Side-chain swaps in a minibinder against a Leptospira 3-phosphoshikimate 1-carboxyvinyltransferase domain protein

The surface this binder covers is a largely hydrophobic patch of helices and connecting loops, bordered by arginines and a lysine-rich N-terminal strand. It belongs to a 3-phosphoshikimate 1-carboxyvinyltransferase domain protein from Leptospira, and the 90-residue minibinder meets it with strands and loops.

Target sequence: MIPKKTKLKSREIEVPGDKSLSHRSVLFAALSKGKSKVTGFLEAEDPLNTMSAFAKLGLKVQKVKPGEYEFESPGKNKLVSPNVDLDFGNAGTGIRLSAGLICGLPGINATLTGDNSLKKRPMGRIIKPLSSMGASIVGLGEKETAPLKIEGKN

Starting binder: GEILELDVFLMPHEWFEDEDGNEYLEMAALAQDPEDEDEYYEYILAWNDEKKKFFFKKEDTGELIEVEGKINTDNDFRVIAKIDKDLLDN

In silico complex, binder last:
């Protein structure tokens, strides 16, 4: 159990300027049908890229004020395949967490990509274990690198 | 002890090796509270890809304890982790 306040209770999530928790708050909100509120969101490029990616999966996002966002999700079973590649910029944390979560969303097809630096990072150490556990995920780049293609099953 | 079945989403975030050179993929495992569908708990699970085994990682000691995981039939990736409830108490 993680001792930090990562618990999604009463549809409110406090992530006091923490980069890792800011990424996870988006993922938590996307899984939870209905409205969620996140406070203390770190408005750096990396967590914002994760937020933008999940908006393309159908998470409704509204900025209330700096660091405070309201989300509305149709629920984990009603997210949609995006019409565009999901661009994580240079966010290694964001692409890894999101790859695992998206692999668990039945019927979702997505391509996760990033900038030139991110596309050079080896992803085989994520792809191979996820595939072994039953996920449909492949690296489209050389030596199993991003873009990562995830295909959901019907 | 009583066995708790947790239907978890897995969010990989890092790798580590133990003293014997075994590699593990460390993952945040997000489990819904069985008594409150609006609450989730995060646990740390580790996967050894060579052995195809799941482990629960105790936060206070870092100890890895093998747990059973099975594929959730509604989803190819999510797993049901069977964890002895006593492992979750201090």
């Amino acid at each position: 159990m993680i001792p930090k306040k990562t618990k999604l209770k009463s549809r409110e999530i406090e992530v006091p300027g923490d980069k890792s928790l800011s990424h996870r708050s988006v993922l938590f909100a996307a899984l939870s049908k209905g409205k969620s509120k996140v406070t203390g969101f770190l408005e750096a490029e990396d967590p914002l890229n994760t937020m933008s990616a999940f908006a393309k999966l159908g998470l409704k996002v509204q900025k209330v004020k700096p660091g405070e966002y309201e989300f509305e999700s149709p629920g984990k079973n009603k997210l949609v395949s995006p019409n565009v590649d999901l661009d994580f910029g240079n966010a290694g944390t964001g692409i890894r967490l999101s790859a695992g979560l998206i692999c668990g969303l039945p019927g979702i097809n997505a391509t996760l990509t990033g900038d030139n630096s991110l596309k050079k990072r080896p992803m085989g150490r994520i792809i191979k274990p996820l595939s072994s556990m039953g996920a449909s995920i492949v690296g489209l780049g050389e030596k199993e690198t991003a873009p990562l293609k995830i295909e959901g099953k019907n | 002890g009583e066995i708790l079945e947790l239907d978890v989403f897995l969010m990989p975030h890092e790798w580590f090796e133990d003293e014997d050179g075994n590699e593990y993929l460390e993952m945040a495992a997000l489990a819904q509270d069985p008594e409150d569908e609006d609450e989730y708990y995060e646990y740390i699970l580790a996967w050894n890809d060579e052995k195809k085994k799941f482990f629960f990682k105790k936060e206070d000691t870092g100890e890895l304890i093998e747990v059973e995981g099975k594929i959730n039939t509604d989803n190819d990736f999510r797993v049901i982790a069977k964890i002895d409830k006593d492992l979750l108490d201090n």

Every structure and every effect on binding described here is a computed prediction, and none has been measured.

At the start, binder Phe9, Met11 and Pro12 lie against target leucines, while binder Trp47, Phe54, Ile71 and Phe77 gather around target Met133. Acidic binder residues pair with the basic border. Each trial makes one or two swaps in the parent sequence, meaning the best binder so far, and is judged against it.

The first trial is Glu59Tyr, and no effect on affinity is expected. The loop glutamate only grazes target Ile2 and Pro3, whereas the tyrosine settles against Ile2. Extra contact with the very end of the target chain seems to be worth little, and the parent sequence stays.

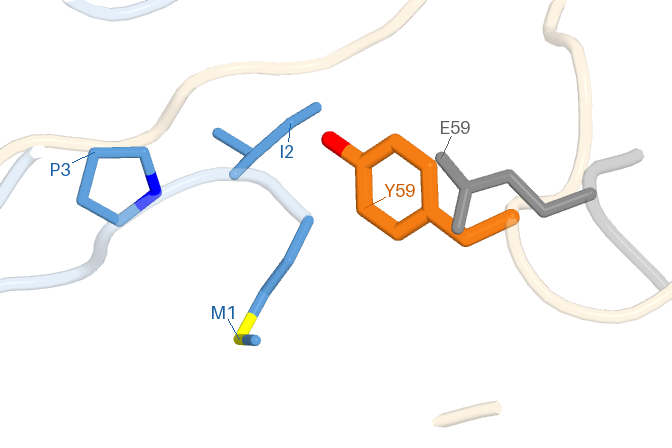
Glu59Tyr near target Met1, Ile2 and Pro3, with the old side chain gray, the new one orange and target residues blue. Here and below, any dashes link polar atoms that lie close in one sampled model; only those that persist from model to model count as bonds in the text.

As a variant of the parent sequence, Asp49Ile is predicted to be a stronger binder. Both residues rest on target Pro129 from a loop, but isoleucine gives up the hydrogen bond to target Ser132. A nonpolar side chain probably suits the proline ring better than a carboxylate, which is costly to strip of water. Ile49 is carried forward.

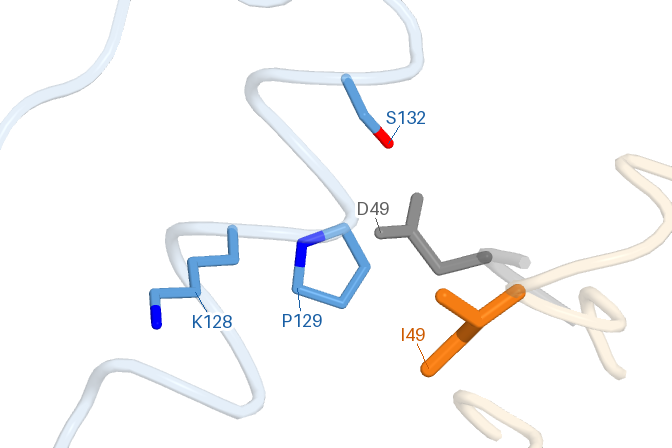
Asp49Ile beside target Lys128, Pro129 and Ser132.

The binder with Gln32Pro is a far weaker predicted hit than the parent sequence. The glutamine only brushes target Lys76, and the variant cannot be placed reliably on the target, so there are no new contacts to read. Proline lacks an amide hydrogen and restricts the backbone, so it may well distort the second strand, where it sits.

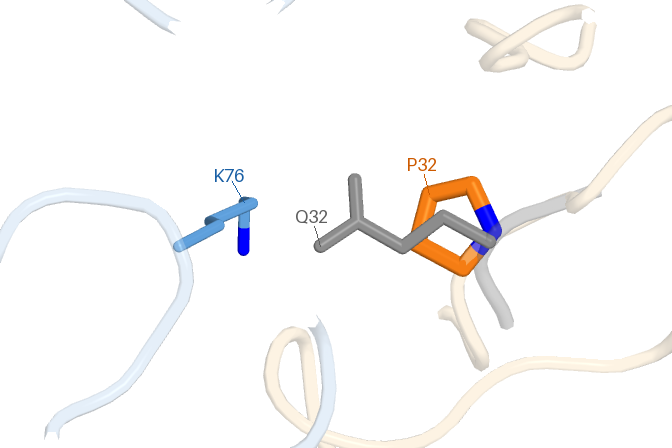
Gln32Pro with target Lys76.

For His13Ala+Tyr43Phe, the computed effect on affinity is strongly detrimental. Position 13, in the first strand, trades a marginal contact with target Leu97 for one with target Arg96. In the third strand, Tyr43 leans on target Lys5, while phenylalanine finds no steady partner. Binder Met11 also loses target Leu101. Either swap, or both, could be responsible.

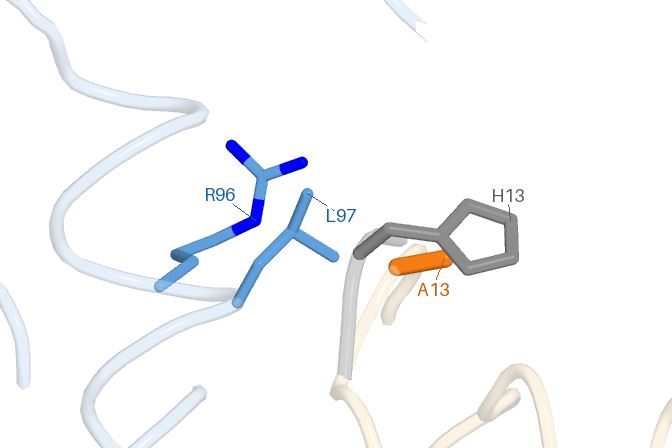
His13Ala beside target Arg96 and Leu97.

Phe77Val makes a weaker binder than the parent sequence in the prediction. From its loop, the phenylalanine reaches target Cys103, Leu130, Met133, Gly134 and Ala135. Valine keeps the main-chain hydrogen bond to Cys103 but loses Leu130 and Gly134, which suggests it is too short to fill this hollow.

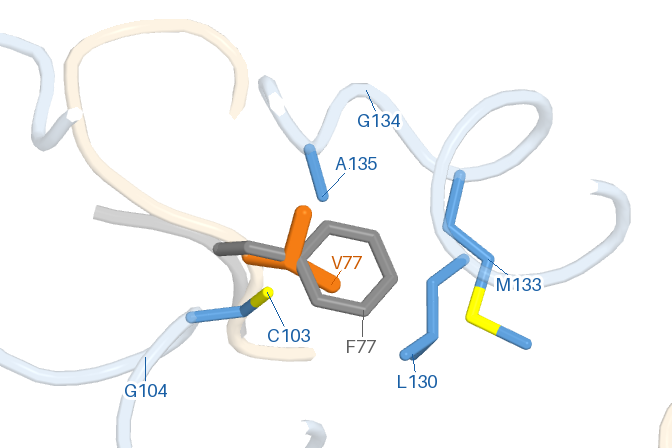
Phe77Val among target Cys103, Leu130, Met133, Gly134 and Ala135.

With Phe77Met, the binder is modelled as a far weaker hit. Methionine keeps the same hydrogen bond and all the ring's neighbours except target Gly134, so the contacts hardly explain the size of the drop. Since it reaches target Leu130 and valine does not, reach alone seems insufficient, and the flat, rigid ring may be what counts.

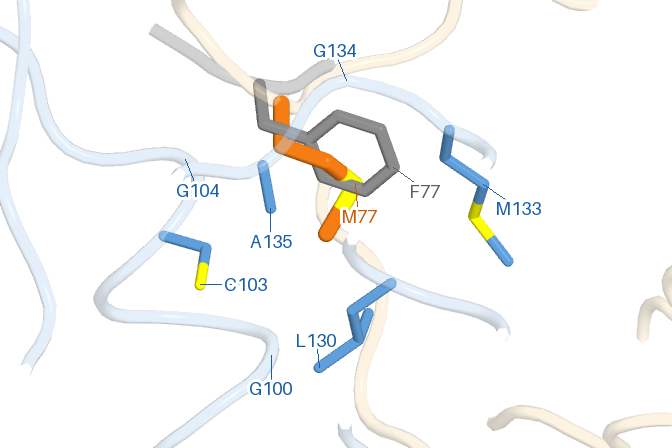
Phe77Met among target Gly100, Cys103, Leu130 and Met133.

The expected effect of Leu30Met on affinity is strongly detrimental. Either side chain touches target Phe28 and Leu31 from the second strand. Elsewhere, binder Phe9 and Asp76 lose target Gly104, and binder Phe54 loses target Met133. Perhaps the branched leucine seats the sheet in a way that a longer, more flexible chain cannot.

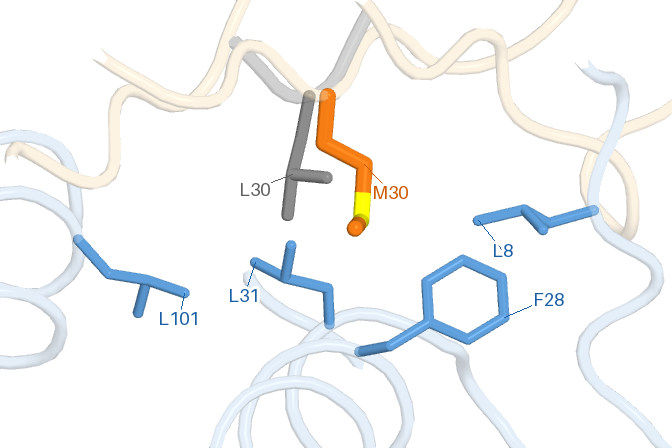
Leu30Met with target Leu8, Phe28, Leu31 and Leu101.

As a variant of the parent sequence, Phe9Tyr+Met11Ile is predicted to bind far more weakly. Both sit in the first strand. Tyr9 keeps target Leu31, Lys76 and Gly104 and adds Leu101, while Ile11 keeps target Leu27 and Leu97 but loses Arg24 and Leu101. A buried hydroxyl or the shorter reach of isoleucine could be the cost, and the trial does not separate them.

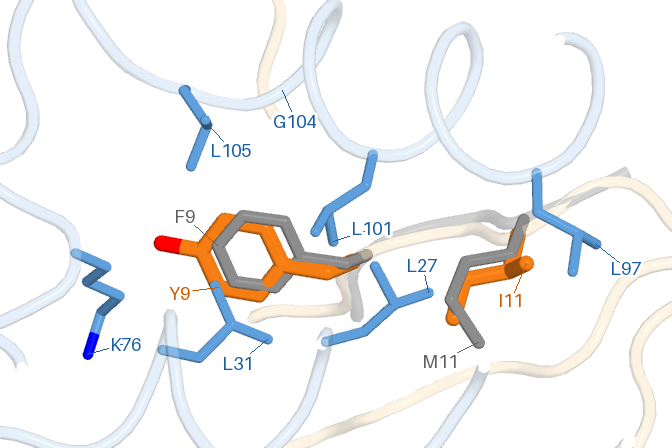
Phe9Tyr+Met11Ile among target Leu27, Leu31, Lys76, Leu97 and Leu101.

The binder with Phe9Val+Ile49Phe is a far weaker computed hit. Val9 touches only target Leu101, giving up the ring's contacts with target Leu31, Lys76 and Gly104. Phe49 stays on target Pro129, and binder Phe77 loses its backbone bond to target Cys103. Lost bulk at position 9 is a plausible cause, although the larger residue at 49 may contribute.

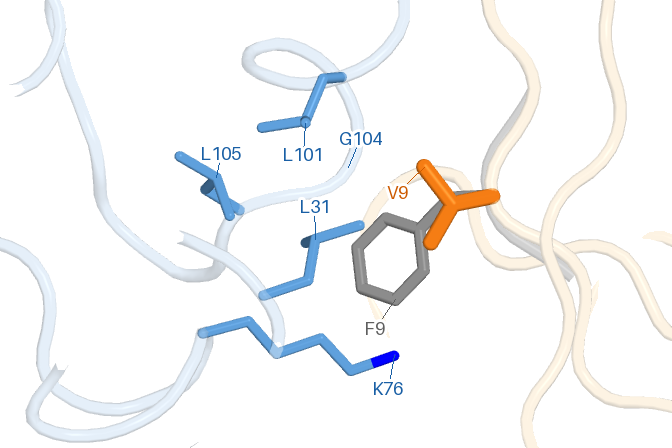
Phe9Val with target Leu31, Lys76, Leu101 and Gly104.

For Ala28Tyr+Tyr40Ile, the predicted effect on affinity is beneficial. In the second strand, Ala28 scarcely reaches target Arg24, whereas tyrosine hydrogen-bonds to it and lies against both it and target Leu97. In the third strand, Ile40 keeps the backbone pairing with target Leu8 and exchanges target Leu31 for Ser10 and Phe28. Filling the space above the alanine may help, but neither swap is tested alone. Both are carried forward.

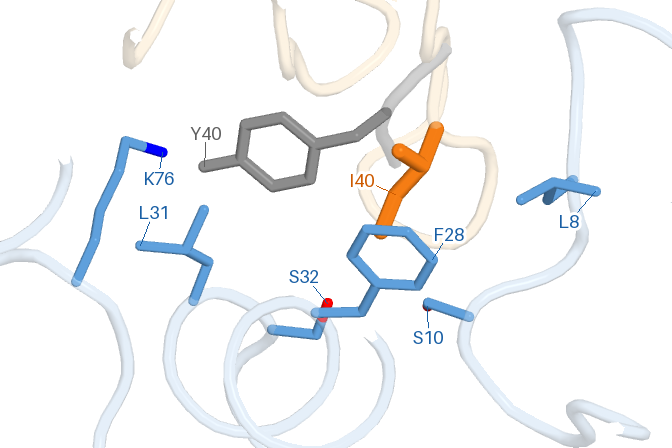
Tyr40Ile among target Leu8, Ser10, Phe28 and Leu31.

Asp38Glu is expected to bind about as well as the new parent sequence. The loop aspartate hydrogen-bonds to target Ser10 and forms a salt bridge with target Arg11, while glutamate instead pairs its backbone with target Leu8. Binder Glu39 gains a salt bridge to target Lys5. This edge appears to have several comparable arrangements, and the swap is not kept.

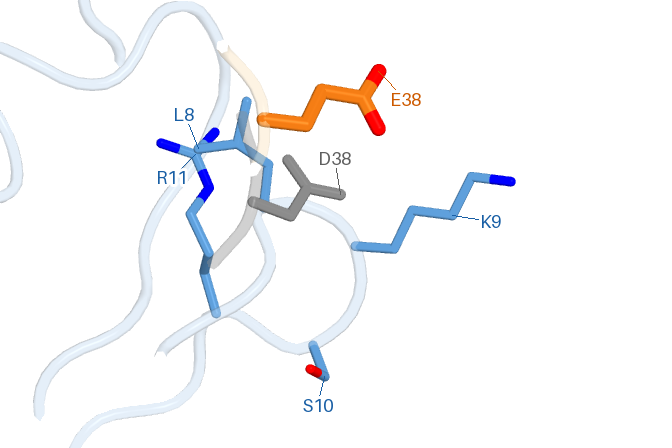
Asp38Glu alongside target Leu8, Lys9, Ser10 and Arg11.

With Leu30Lys, the binder is a weaker predicted hit. Lysine still lies against target Phe28 and Leu31, but it brings a charge to a greasy spot, and binder Tyr28 loses its hydrogen bond to target Arg24. As uncharged methionine also does poorly here, leucine's shape probably matters beyond its lack of charge.

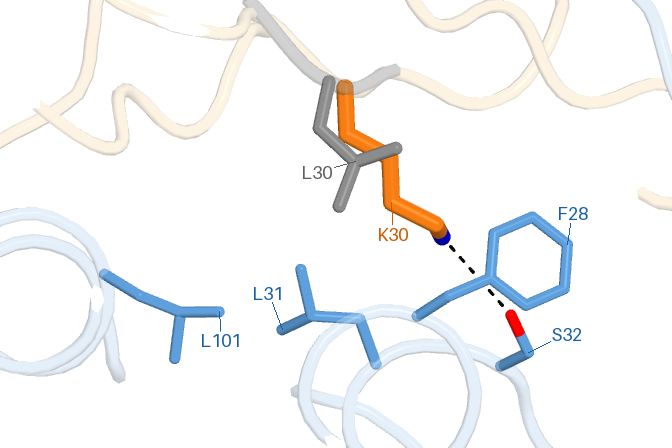
Leu30Lys with target Phe28, Leu31, Ser32 and Leu101.

From Pro12Val, no effect on affinity is expected. Valine keeps target Ile126 and Leu130, trades target Gly100 for Arg96, and adds a backbone hydrogen bond with target Leu97. Nearby in the first strand, binder Phe9 loses target Leu101 and Leu105, so gains and losses may cancel. Proline stays.

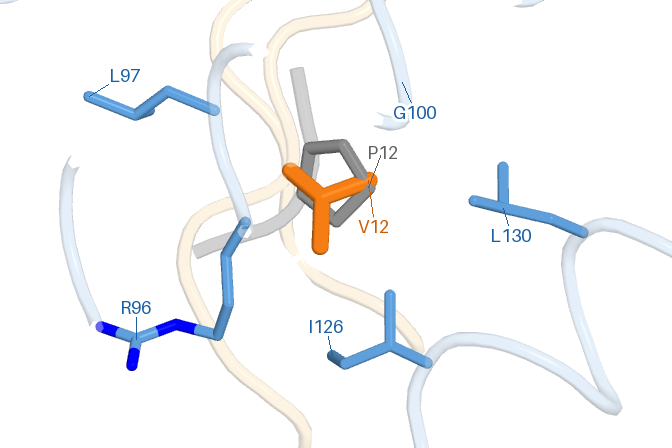
Pro12Val among target Arg96, Leu97, Gly100, Ile126 and Leu130.

As a variant of the parent sequence, Thr73Asp is computed to be a weaker binder. The loop threonine rests on target Gly134, while aspartate makes no lasting contact, and binder Leu25 loses target Leu130. A carboxylate presumably prefers solvent to this uncharged edge of the patch.

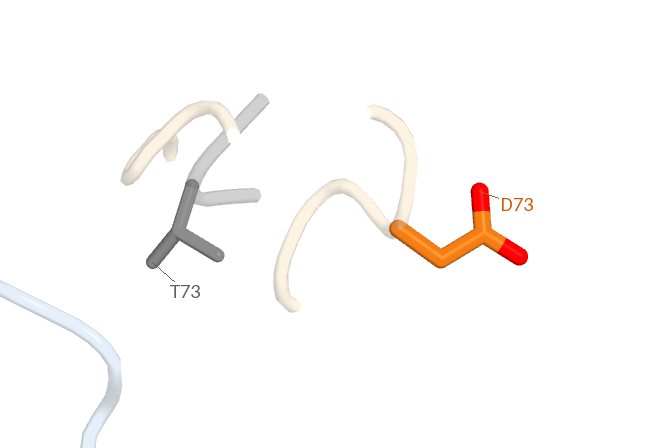
Thr73Asp, with the old binder laid onto the new pose and no target residue close enough to draw.

The binder with Asp76Gly is a stronger predicted hit. Aspartate sits against target Gly104, whereas glycine only skims the target loop from Cys103 to Pro106, so direct contact does not explain the gain. Glycine may let the binder loop turn more easily next to Phe77, or spare the cost of partly burying a charge. Gly76 is carried forward.

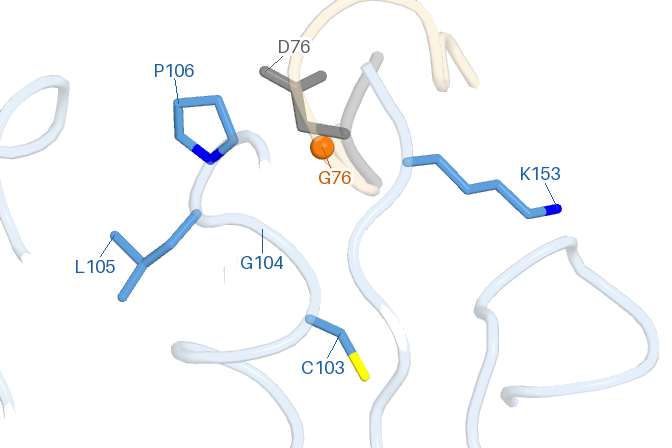
Asp76Gly near target Cys103, Gly104, Leu105, Pro106 and Lys153.

For Trp15Tyr+Tyr28Phe, no effect on affinity is expected. Tyr15, in the first strand, lies on target Arg125 as tryptophan does, and binder Phe28 keeps target Arg24 and Leu97. The parent sequence already lacks the hydrogen bond from Tyr28 to target Arg24, so the ring seems to matter more than its hydroxyl. The pair is not kept.

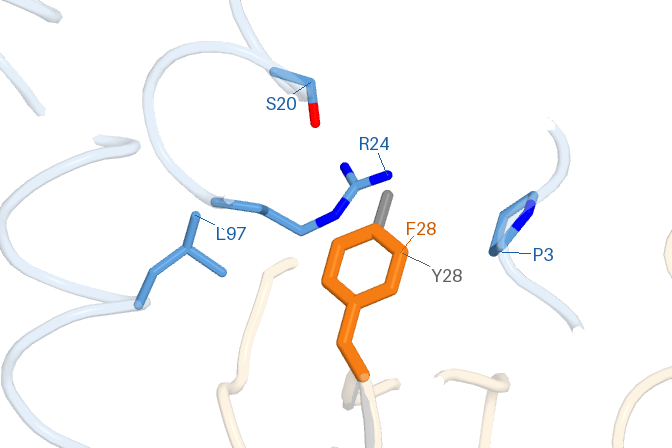
Tyr28Phe with target Pro3, Ser20, Arg24 and Leu97.

The best design overall carries Ala28Tyr+Tyr40Ile+Asp49Ile+Asp76Gly. It is predicted to bind far better than the start, with a confidently modelled interface.

Final binder: GEILELDVFLMPHEWFEDEDGNEYLEMYALAQDPEDEDEIYEYILAWNIEKKKFFFKKEDTGELIEVEGKINTDNGFRVIAKIDKDLLDN

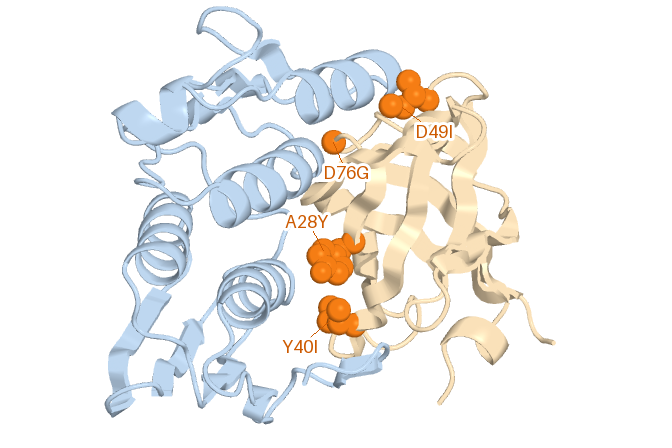
The final complex, with the target pale blue, the binder pale orange and the side chains that differ from the start as orange spheres.

Against this target, the predictions favor a closely fitted hydrophobic face. They prefer binder Phe77 in the hollow between target Cys103, Leu130 and Met133, and binder Leu30 on target Phe28 and Leu31; even methionine is a poor substitute at either. Binder Phe9 and Met11 over the target leucines, along with His13 and Tyr43, are best retained, though that evidence comes from paired swaps. So does the support for an aromatic ring at binder position 28 together with isoleucine at 40.

In the binder loops around that core, the predictions favor isoleucine at 49, threonine at 73 and glycine at 76, each over aspartate. Binder positions 12, 15, 38 and 59 tolerate the alternatives tried, and the salt bridges to the target's N-terminal segment appear interchangeable. The things to avoid are charge on or beside the hydrophobic patch, smaller or more flexible core side chains, and proline at position 32 in the binder's second strand.